# Fitting an antibody to a mixed surface on FlhA

The site on the flagellar biosynthesis protein FlhA from Paracoccus alkanivorans poses a chemical problem: acidic side chains lie close to leucines, prolines and exposed backbone. A binder has to cover the greasy patches without stranding polar groups away from water.

Target sequence: MEALQLHPAWEAEFVKSDGETGRGGGGAITPALSGKLTEAVRKALAENLSSRVVILAPDHRRRMIRAVLASNGIATPVIGLEEVDTSADLHLAGTVQAA

Starting antibody Fv: VH: EVKLLESGGGLVQPGGSQKLSCAASGFTFSDYWMSWVRQAPGKGLEWIGEIKPDGSTTNYTPSLKDKFIISRDNAKNTLYLQMSKVRSEDTALYYCARNYGRSLDYWGQGTTLTVSS VL: DIVMTQAAFSNPVTLGTSASISCRSSKSFVGLIAKMALYWYLQKPGQSPQLLIYQGSILYSGVPDRFSSSGSGTDFTLRISRVEAEDVGVYYCAQSVQKPPTFGGGTKLEIK

Predicted complex (target, then binder):
């Protein structure tokens, strides 16, 4: 199974989009950032032709990322880094770049 | 502006119980796994355990499992560490920390527990 | 539990030169998880630990690029180019591949 790592630089983008001090902002992202994330994921998927690909992200962003991808027709699973099993056979295939 | 503030330390007799608190602000507390780590005087860091965002799962260092209970109150943005039957080797600075993936990216200043001999 | 081993002191270095801090694990890590297993923390005198490097080699936000990490299997190294006075403190490696997460004993950076 192949994994695409969400580049850590995305967290700064998500925090900026939260629009507040990180308290009670709800975790929703702006339509512009949603588009940027969707395009970055599509690019990373296009560069990896494996039929079994997952996205690794911090758990606190997992649901938002999954929702954005789902609303844009991307079925790729998103797995929280905190819950990755050491017995899992995952290979890093690429990175979802923020730039 | 992520802030973690531990409290509830102090002097405790051997065999006693203590409950430490960690007040969180500057982030959505209920979205994060949280951890406790301690540091005995002049010693290194020892991971105590962690708790899932919804409180449903806790994990502990096995040798500490029956001694510590981690809980959280998401309505109060507060993490807790309940200790029982403390011994002199439990004397340490106790840190609250926020999980970022499998790392700890923000740490409080710690609260000191001293177990008198 | 996985034991992470560090020497208590680094080789002393002159300001502006490079330093290396070694870390060994009691168990070899393999696969994707192994590349994401290692973490480095700095505890400056009188301060709480701060995250430097996570997921093996990625610099945490705000950490200067003169810090880098390398290694695999059981042997890992934190390198600091152009050591500055503010780099003084105790460096901890940590693994979070296998529960419980464990820290090394810490290596004090010495400047001469």
């Amino acid at each position: 199974m192949e994994a695409l790592q969400l580049h850590p630089a995305w967290e700064a983008e998500f925090v900026k989009s939260d629009g507040e001090t990180g308290r009670g902002g709800g975790g929703a992202i702006t339509p512009a950032l949603s588009g940027k994330l969707t395009e970055a994921v599509r690019k990373a998927l296009a560069e990896n032709l494996s039929s079994r690909v997952v996205i690794l992200a911090p758990d606190h962003r997992r649901r938002m990322i999954r929702a954005v991808l789902a609303s844009n027709g991307i079925a790729t699973p998103v797995i929280g880094l905190e819950e990755v099993d050491t017995s899992a056979d995952l290979h890093l295939a690429g990175t979802v770049q923020a730039a | 502006e992520v802030k973690l503030l531990e409290s509830g330390g102090g002097l405790v007799q051997p065999g006693g119980s203590q409950k430490l608190s960690c007040a969180a602000s500057g982030f959505t507390f209920s979205d994060y796994w949280m951890s406790w780590v301690r540091q005995a005087p002049g010693k290194g860091l020892e991971w105590i355990g962690e708790i899932k965002p919804d409180g449903s799962t806790t994990n502990y260092t096995p040798s500490l499992k029956d001694k510590f209970i981690i809980s959280r109150d998401n309505a109060k943005n507060t993490l807790y560490l309940q200790m029982s039957k403390v011994r002199s080797e439990d004397t340490a600075l106790y840190y609250c920390a926020r999980n970022y993936g499998r790392s700890l990216d923000y740490w409080g200043q710690g609260t000191t527990l001293t177990v008198s001999s | 539990d996985i034991v992470m081993t560090q020497a208590a002191f680094s080789n002393p270095v002159t300001l502006g030169t490079s330093a290396s801090i070694s870390c060994r694990s009691s168990k070899s890590f393999v696969g994707l998880i192994a590349k994401m297993a290692l973490y480095w923390y700095l505890q400056k005198p009188g301060q709480s630990p701060q995250l430097l490097i996570y997921q093996g080699s990625i610099l945490y936000s705000g950490v200067p690029d003169r810090f880098s990490s390398s290694g695999s299997g059981t042997d890992f190294t934190l390198r600091i180019s152009r050591v500055e006075a503010e780099d003084v403190g105790v460096y901890y490696c940590a693994q979070s591949v296998q529960k419980p997460p464990t820290f090394g004993g810490g290596t004090k950076l010495e400047i001469k």

HC and LC mark the antibody's heavy and light chains, each numbered sequentially. Structures and binding changes alike come from a prediction model, not from measurement.

## HC Phe27Leu, HC Tyr32Met and LC Gln55Leu

What happens when these three side chains become aliphatic? HC Phe27 has no steady target contact, HC Tyr32 packs against and hydrogen-bonds to target His60, and LC Gln55 hydrogen-bonds to target Gln5.

The variant underperforms the start by a wide margin in silico and has no reliable pose. Losing hydrogen-bonding groups may matter, but no single replacement can be blamed.

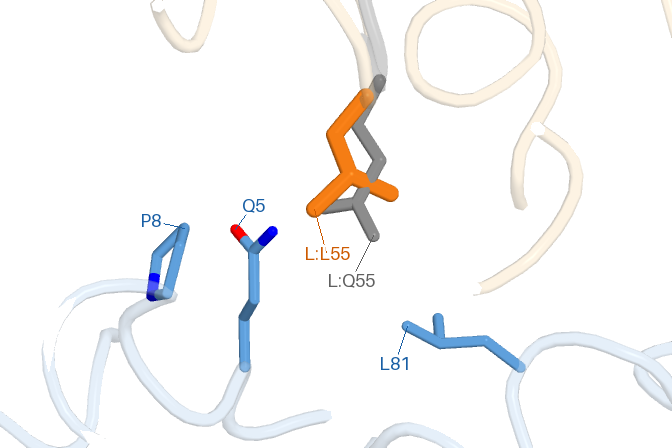
LC Gln55Leu, laid onto the earlier pose near target Gln5, Pro8 and Leu81, with the old side chain gray, the new one orange and target residues blue. Dashes in these pictures mark polar contacts in a single prediction; some don't hold up in repeat predictions, and the text doesn't count them.

## HC Tyr32Thr, HC Tyr100Phe and LC Met36Ala

How does trimming these residues affect the starting design? HC Tyr32 meets target His60, HC Tyr100 in CDR-H3 rests on target Glu11, Pro58 and His60, and LC Met36 touches target Leu56.

The combination is expected to hurt badly. The model cannot place the antibody with confidence, perhaps because several contacts are weakened at once.

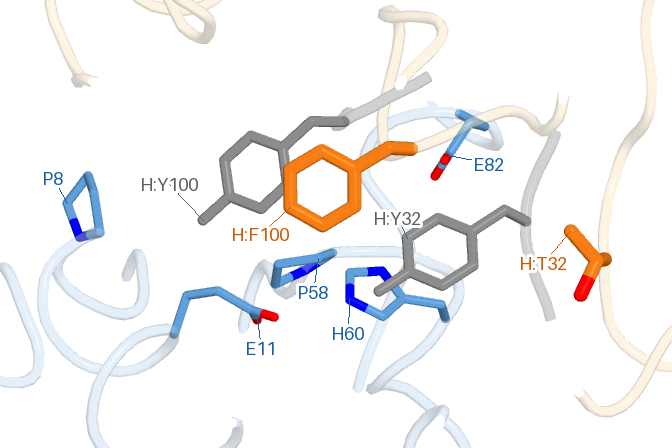
HC Tyr100Phe and HC Tyr32Thr with target Pro8, Glu11, Pro58, His60 and Glu82.

## HC Pro53His, HC Tyr100Lys and LC Met36Trp

What do two new rings and a lysine do? HC Pro53 grazes target Asp59, HC Tyr100 covers target Glu11, Pro58 and His60, and LC Met36 lies against target Leu56.

In silico, this variant greatly underperforms the start, which remains the best design so far. No dependable pose emerges, so the contacts offer no explanation.

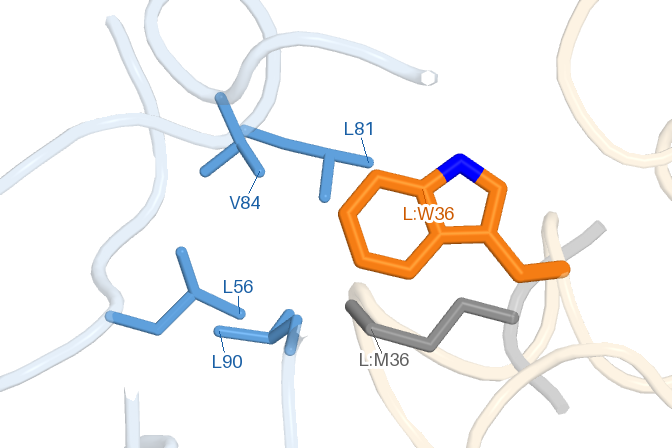
LC Met36Trp with target Leu56, Leu81, Val84 and Leu90.

## LC Leu32Asp

How does an acid fare beside a target strand? LC Leu32 in CDR-L1 packs on target Leu90, His91 and Leu92, and pairs backbone to backbone with Leu90.

The variant outperforms the start in silico and becomes the best design so far. Of those contacts, aspartate keeps only the packing on Leu92, while HC Asp31 gains a salt bridge to target Arg63. The benefit may come from a small resettling of the interface.

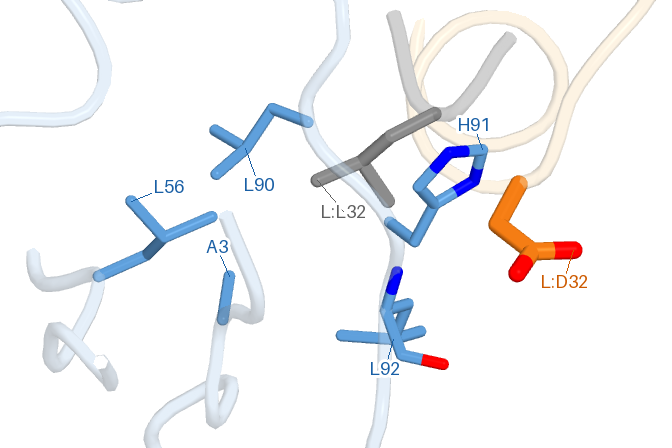
LC Leu32Asp with target Ala3, Leu56, Leu90, His91 and Leu92.

## HC Arg102His

What follows from exchanging a long cation for a compact ring? HC Arg102 in CDR-H3 hydrogen-bonds to the backbone of target Leu81 and Val84.

The replacement is expected to help and is carried forward. Histidine keeps those bonds and adds packing on target Glu82, and LC Met36 gains contact with target Leu92. The ring probably satisfies the same backbone groups with less flexibility and less charge to bury.

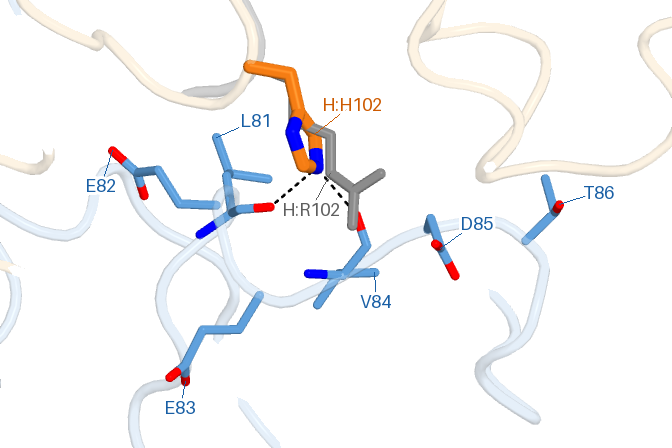
HC Arg102His with the target stretch from Leu81 to Thr86.

## HC Tyr100Phe

What difference does one hydroxyl make? HC Tyr100 packs against target Glu11, Pro58 and His60.

This variant falls far below the best design so far, underperforming in silico. Phenylalanine touches the same residues, but the pose shifts. The hydroxyl may help position the ring among polar neighbours, although no specific hydrogen bond explains so large an effect.

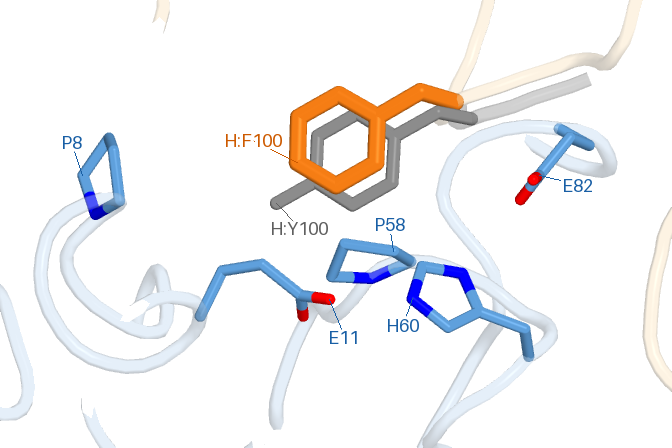
HC Tyr100Phe with target Pro8, Glu11, Pro58, His60 and Glu82.

## HC Trp33Ser

How does a small polar residue compare with an indole? In the best design so far, HC Trp33 in CDR-H1 hydrogen-bonds to target Asp59 and packs on Asp59, Glu82 and Glu83.

Serine is expected to hurt. It hydrogen-bonds to Glu82, HC Lys52 switches its salt bridge from Glu83 to Glu82, and LC Gln55 reaches target Leu81. Gone are the bridge from HC Asp31 to target Arg63 and the packing of HC Tyr100 on target Glu11. The broad indole apparently keeps its neighbours aligned.

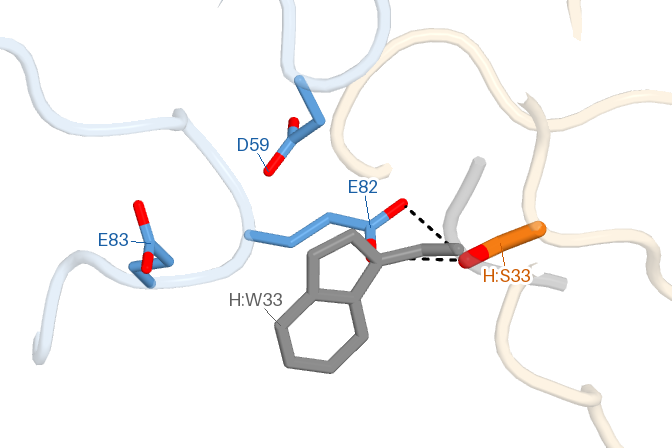
HC Trp33Ser with target Asp59, Glu82 and Glu83.

## LC Asp32Lys

What does reversing this charge do? LC Asp32 now packs on target Leu92 and hydrogen-bonds to its backbone.

The variant underperforms in silico, so aspartate stays. Lysine retains the packing but loses the bond. A carboxylate can accept a hydrogen bond from a backbone NH, which the side chains of lysine and the original leucine cannot, and this may explain the preference.

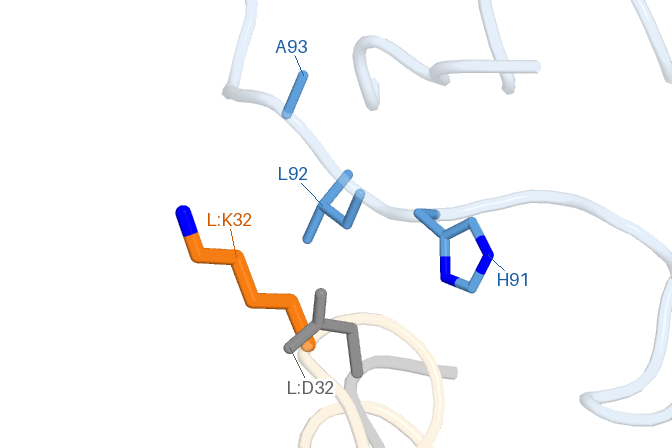
LC Asp32Lys with target His91, Leu92 and Ala93.

## HC Gly101Leu, LC Ile33Met and LC Tyr54Leu

How do these hydrophobic replacements play out together? HC Gly101 bonds through its backbone to target Glu82. LC Ile33 packs on target Val84, Asp85, Leu90 and Leu92, and framework residue LC Tyr54 rests on target Pro8.

Together they are expected to hurt. HC Leu101 keeps the bond and reaches target Pro8, Pro58 and Leu81, which HC His102 also touches. LC Met33 lies against target Leu56, Thr86 and Leu90, while LC Leu54 has no steady contact. The added packing seems not to repay what is disturbed.

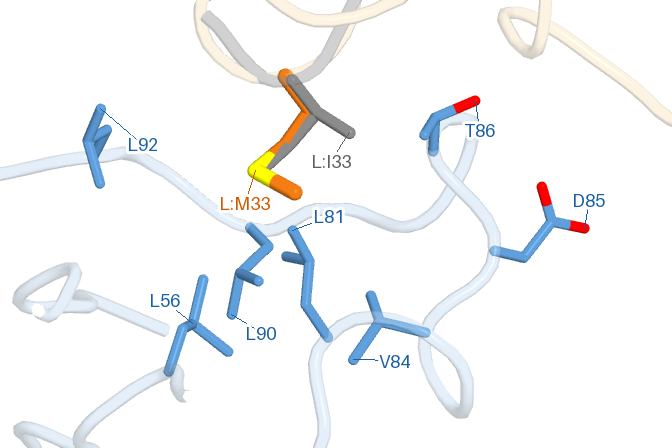
LC Ile33Met with target Leu56, Leu81, Val84, Asp85, Thr86, Leu90 and Leu92.

## HC Tyr32Phe, HC Gly101Leu and LC Tyr54Leu

What if the same two leucines accompany a phenylalanine? HC Tyr32 packs on target His60, HC Gly101 bonds to target Glu82, and LC Tyr54 covers target Pro8.

In silico, the variant underperforms the best design so far. HC Phe32 still meets His60, and the leucines behave as before. However, HC Trp33 loses its bond to target Asp59 and its packing on Glu83, and the HC Lys52 salt bridge to Glu83 breaks. That looser hold on the acids may contribute.

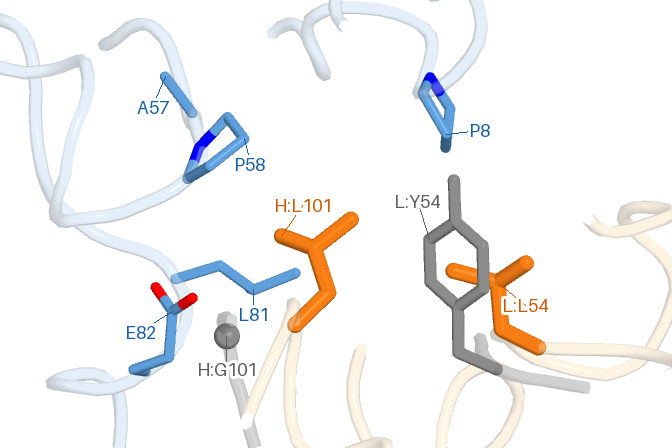
HC Gly101Leu and LC Tyr54Leu with target Pro8, Ala57, Pro58, Leu81 and Glu82.

## HC Phe27Arg, HC Tyr100Phe and HC Gly101Arg

How do arginines and a phenylalanine fare at this acidic site? HC Phe27 makes no steady target contact, HC Tyr100 lies on target Glu11, Pro58 and His60, and HC Gly101 bonds to target Glu82.

The set is expected to hurt severely, and its pose is uncertain. HC Tyr100Phe is very costly alone, so the arginines' share is unknown.

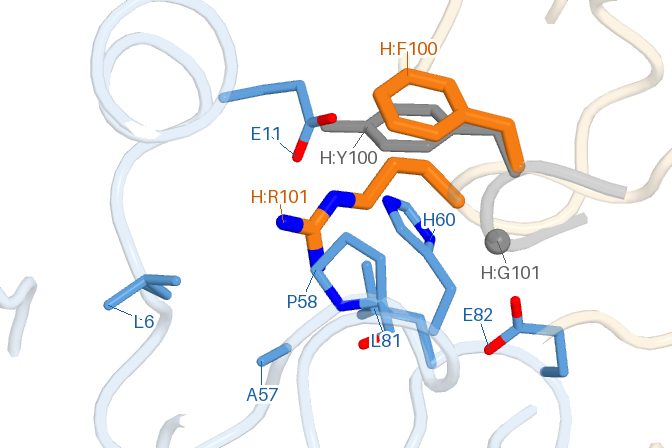
HC Gly101Arg and HC Tyr100Phe, laid onto the earlier pose near target Leu6, Glu11, Ala57, Pro58, His60, Leu81 and Glu82.

## LC Ile33Met

What does methionine do here alone? LC Ile33 in CDR-L1 contacts target Val84, Asp85, Leu90 and Leu92.

It underperforms isoleucine in silico. Methionine touches only target Leu56 and Leu90, and HC Trp33 loses its packing on target Glu83. The branched, stiffer isoleucine probably fits the space between loop and strand better.

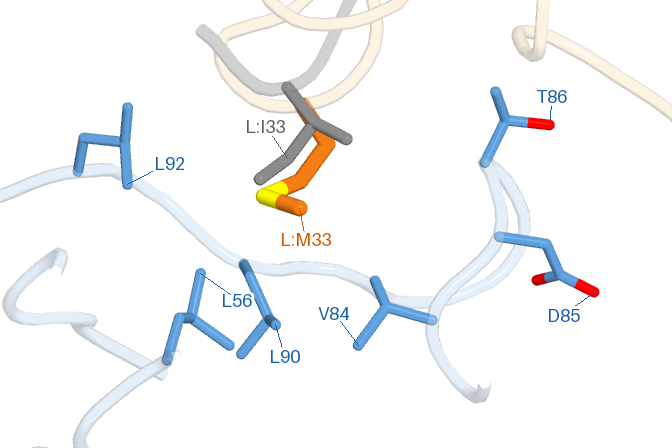
LC Ile33Met with target Leu56, Val84, Asp85, Thr86, Leu90 and Leu92.

## HC Gly101Leu

What is the effect of this leucine by itself? HC Gly101 contributes a backbone hydrogen bond to target Glu82.

The replacement is expected to hurt, and glycine stays. The bond survives, leucine packs on target Pro58 and Leu81, and HC His102 also meets Leu81. The added contacts do not explain the decline; crowding or backbone strain might.

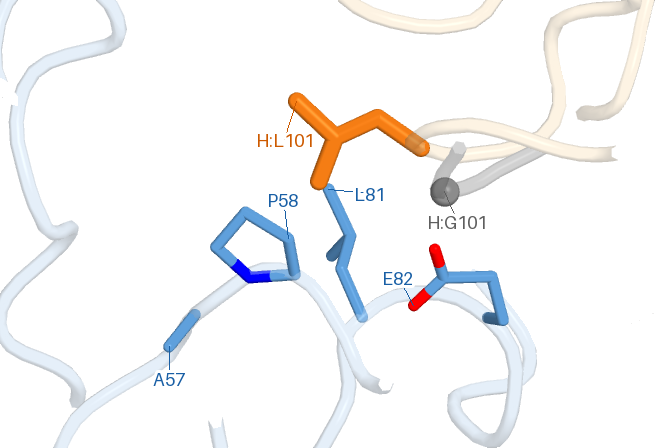
HC Gly101Leu with target Ala57, Pro58, Leu81 and Glu82.

## HC Pro53Asn, LC Ser96Lys and LC Val97Pro

What comes of changing CDR-H2 and CDR-L3 together? HC Pro53 brushes target Asp59, LC Ser96 skims target Asp85, and LC Val97 bonds through its backbone to target Thr86.

This variant outperforms the best design so far in silico, and all three replacements are kept. HC Asn53 hydrogen-bonds to Asp59, LC Pro97 pairs backbone to backbone with Thr86, and LC Lys96 has no steady contact. LC Gln98 and LC Lys99 now touch Thr86 and Asp85 respectively, and LC Asp32 pairs with the backbone of target Leu90. HC His102 loses its packing on target Glu82, as does LC Ile33 on target Leu92. The new bond and a stiffer CDR-L3 could both help, but their effects cannot be separated.

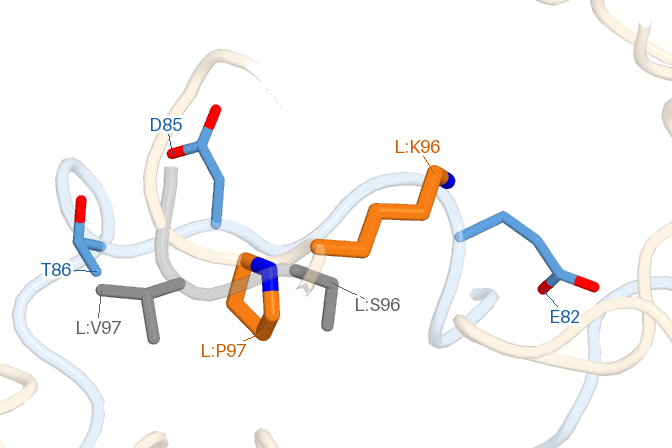
LC Val97Pro and LC Ser96Lys with target Glu82, Asp85 and Thr86.

## LC Ile33Met

How does methionine behave in this new setting? LC Ile33 now packs only on target Leu90.

The change is again expected to hurt. Methionine keeps that contact, but LC Asp32 loses its backbone bond to Leu90, suggesting that isoleucine helps hold CDR-L1 against the strand.

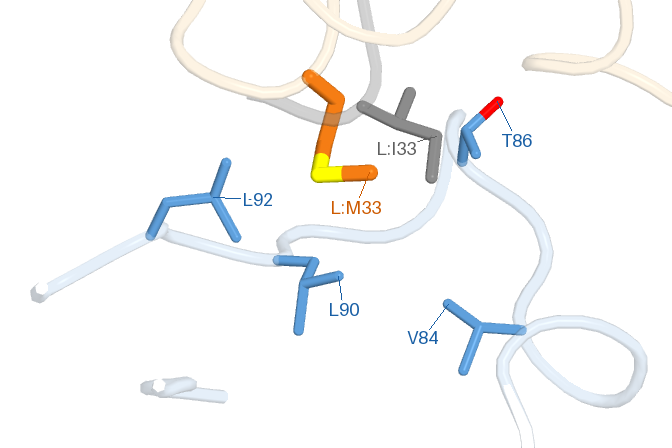
LC Ile33Met with target Val84, Thr86, Leu90 and Leu92.

## What this target wants

The overall best design carries HC Pro53Asn, HC Arg102His, LC Leu32Asp, LC Ser96Lys and LC Val97Pro. It far outperforms the start in silico, with a confidently predicted interface.

Final sequence: VH: EVKLLESGGGLVQPGGSQKLSCAASGFTFSDYWMSWVRQAPGKGLEWIGEIKNDGSTTNYTPSLKDKFIISRDNAKNTLYLQMSKVRSEDTALYYCARNYGHSLDYWGQGTTLTVSS VL: DIVMTQAAFSNPVTLGTSASISCRSSKSFVGDIAKMALYWYLQKPGQSPQLLIYQGSILYSGVPDRFSSSGSGTDFTLRISRVEAEDVGVYYCAQKPQKPPTFGGGTKLEIK

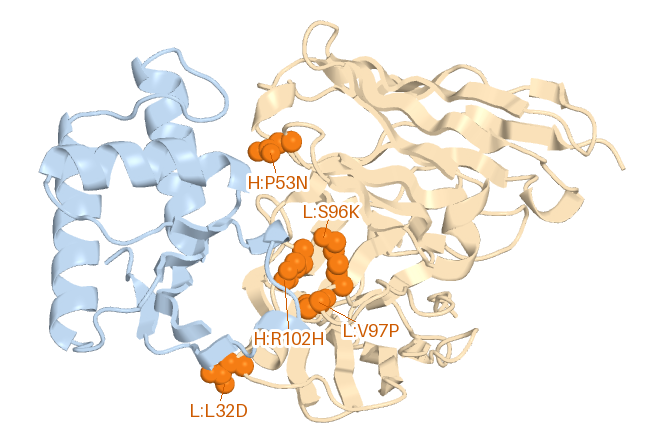
The whole final complex, with the target pale blue, the binder pale orange and side chains that differ from the start as orange spheres.

Around target Asp59, His60, Glu82 and Glu83, the predictions favor rings that also carry polar groups, as in HC Tyr100 and HC Trp33. HC Tyr32 and HC Asn53 support them, with salt bridges from HC Lys52 to target Glu83 and HC Asp31 to target Arg63. In CDR-H3 they favor glycine at HC 101 and a compact hydrogen-bonding ring at HC 102.

Along the target's Leu90 to Leu92 strand, the predictions favor a short acceptor at LC 32 and branched isoleucine at LC 33. LC Pro97 and LC Lys99 hold target Thr86 and Asp85, and LC Tyr54 covers target Pro8, though none of these is tested alone.

They argue against removing the HC Tyr100 hydroxyl, shrinking HC Trp33, adding bulk at HC 101, or placing lysine at LC 32 or methionine at LC 33. Extra hydrophobic contact does not by itself improve predicted binding here.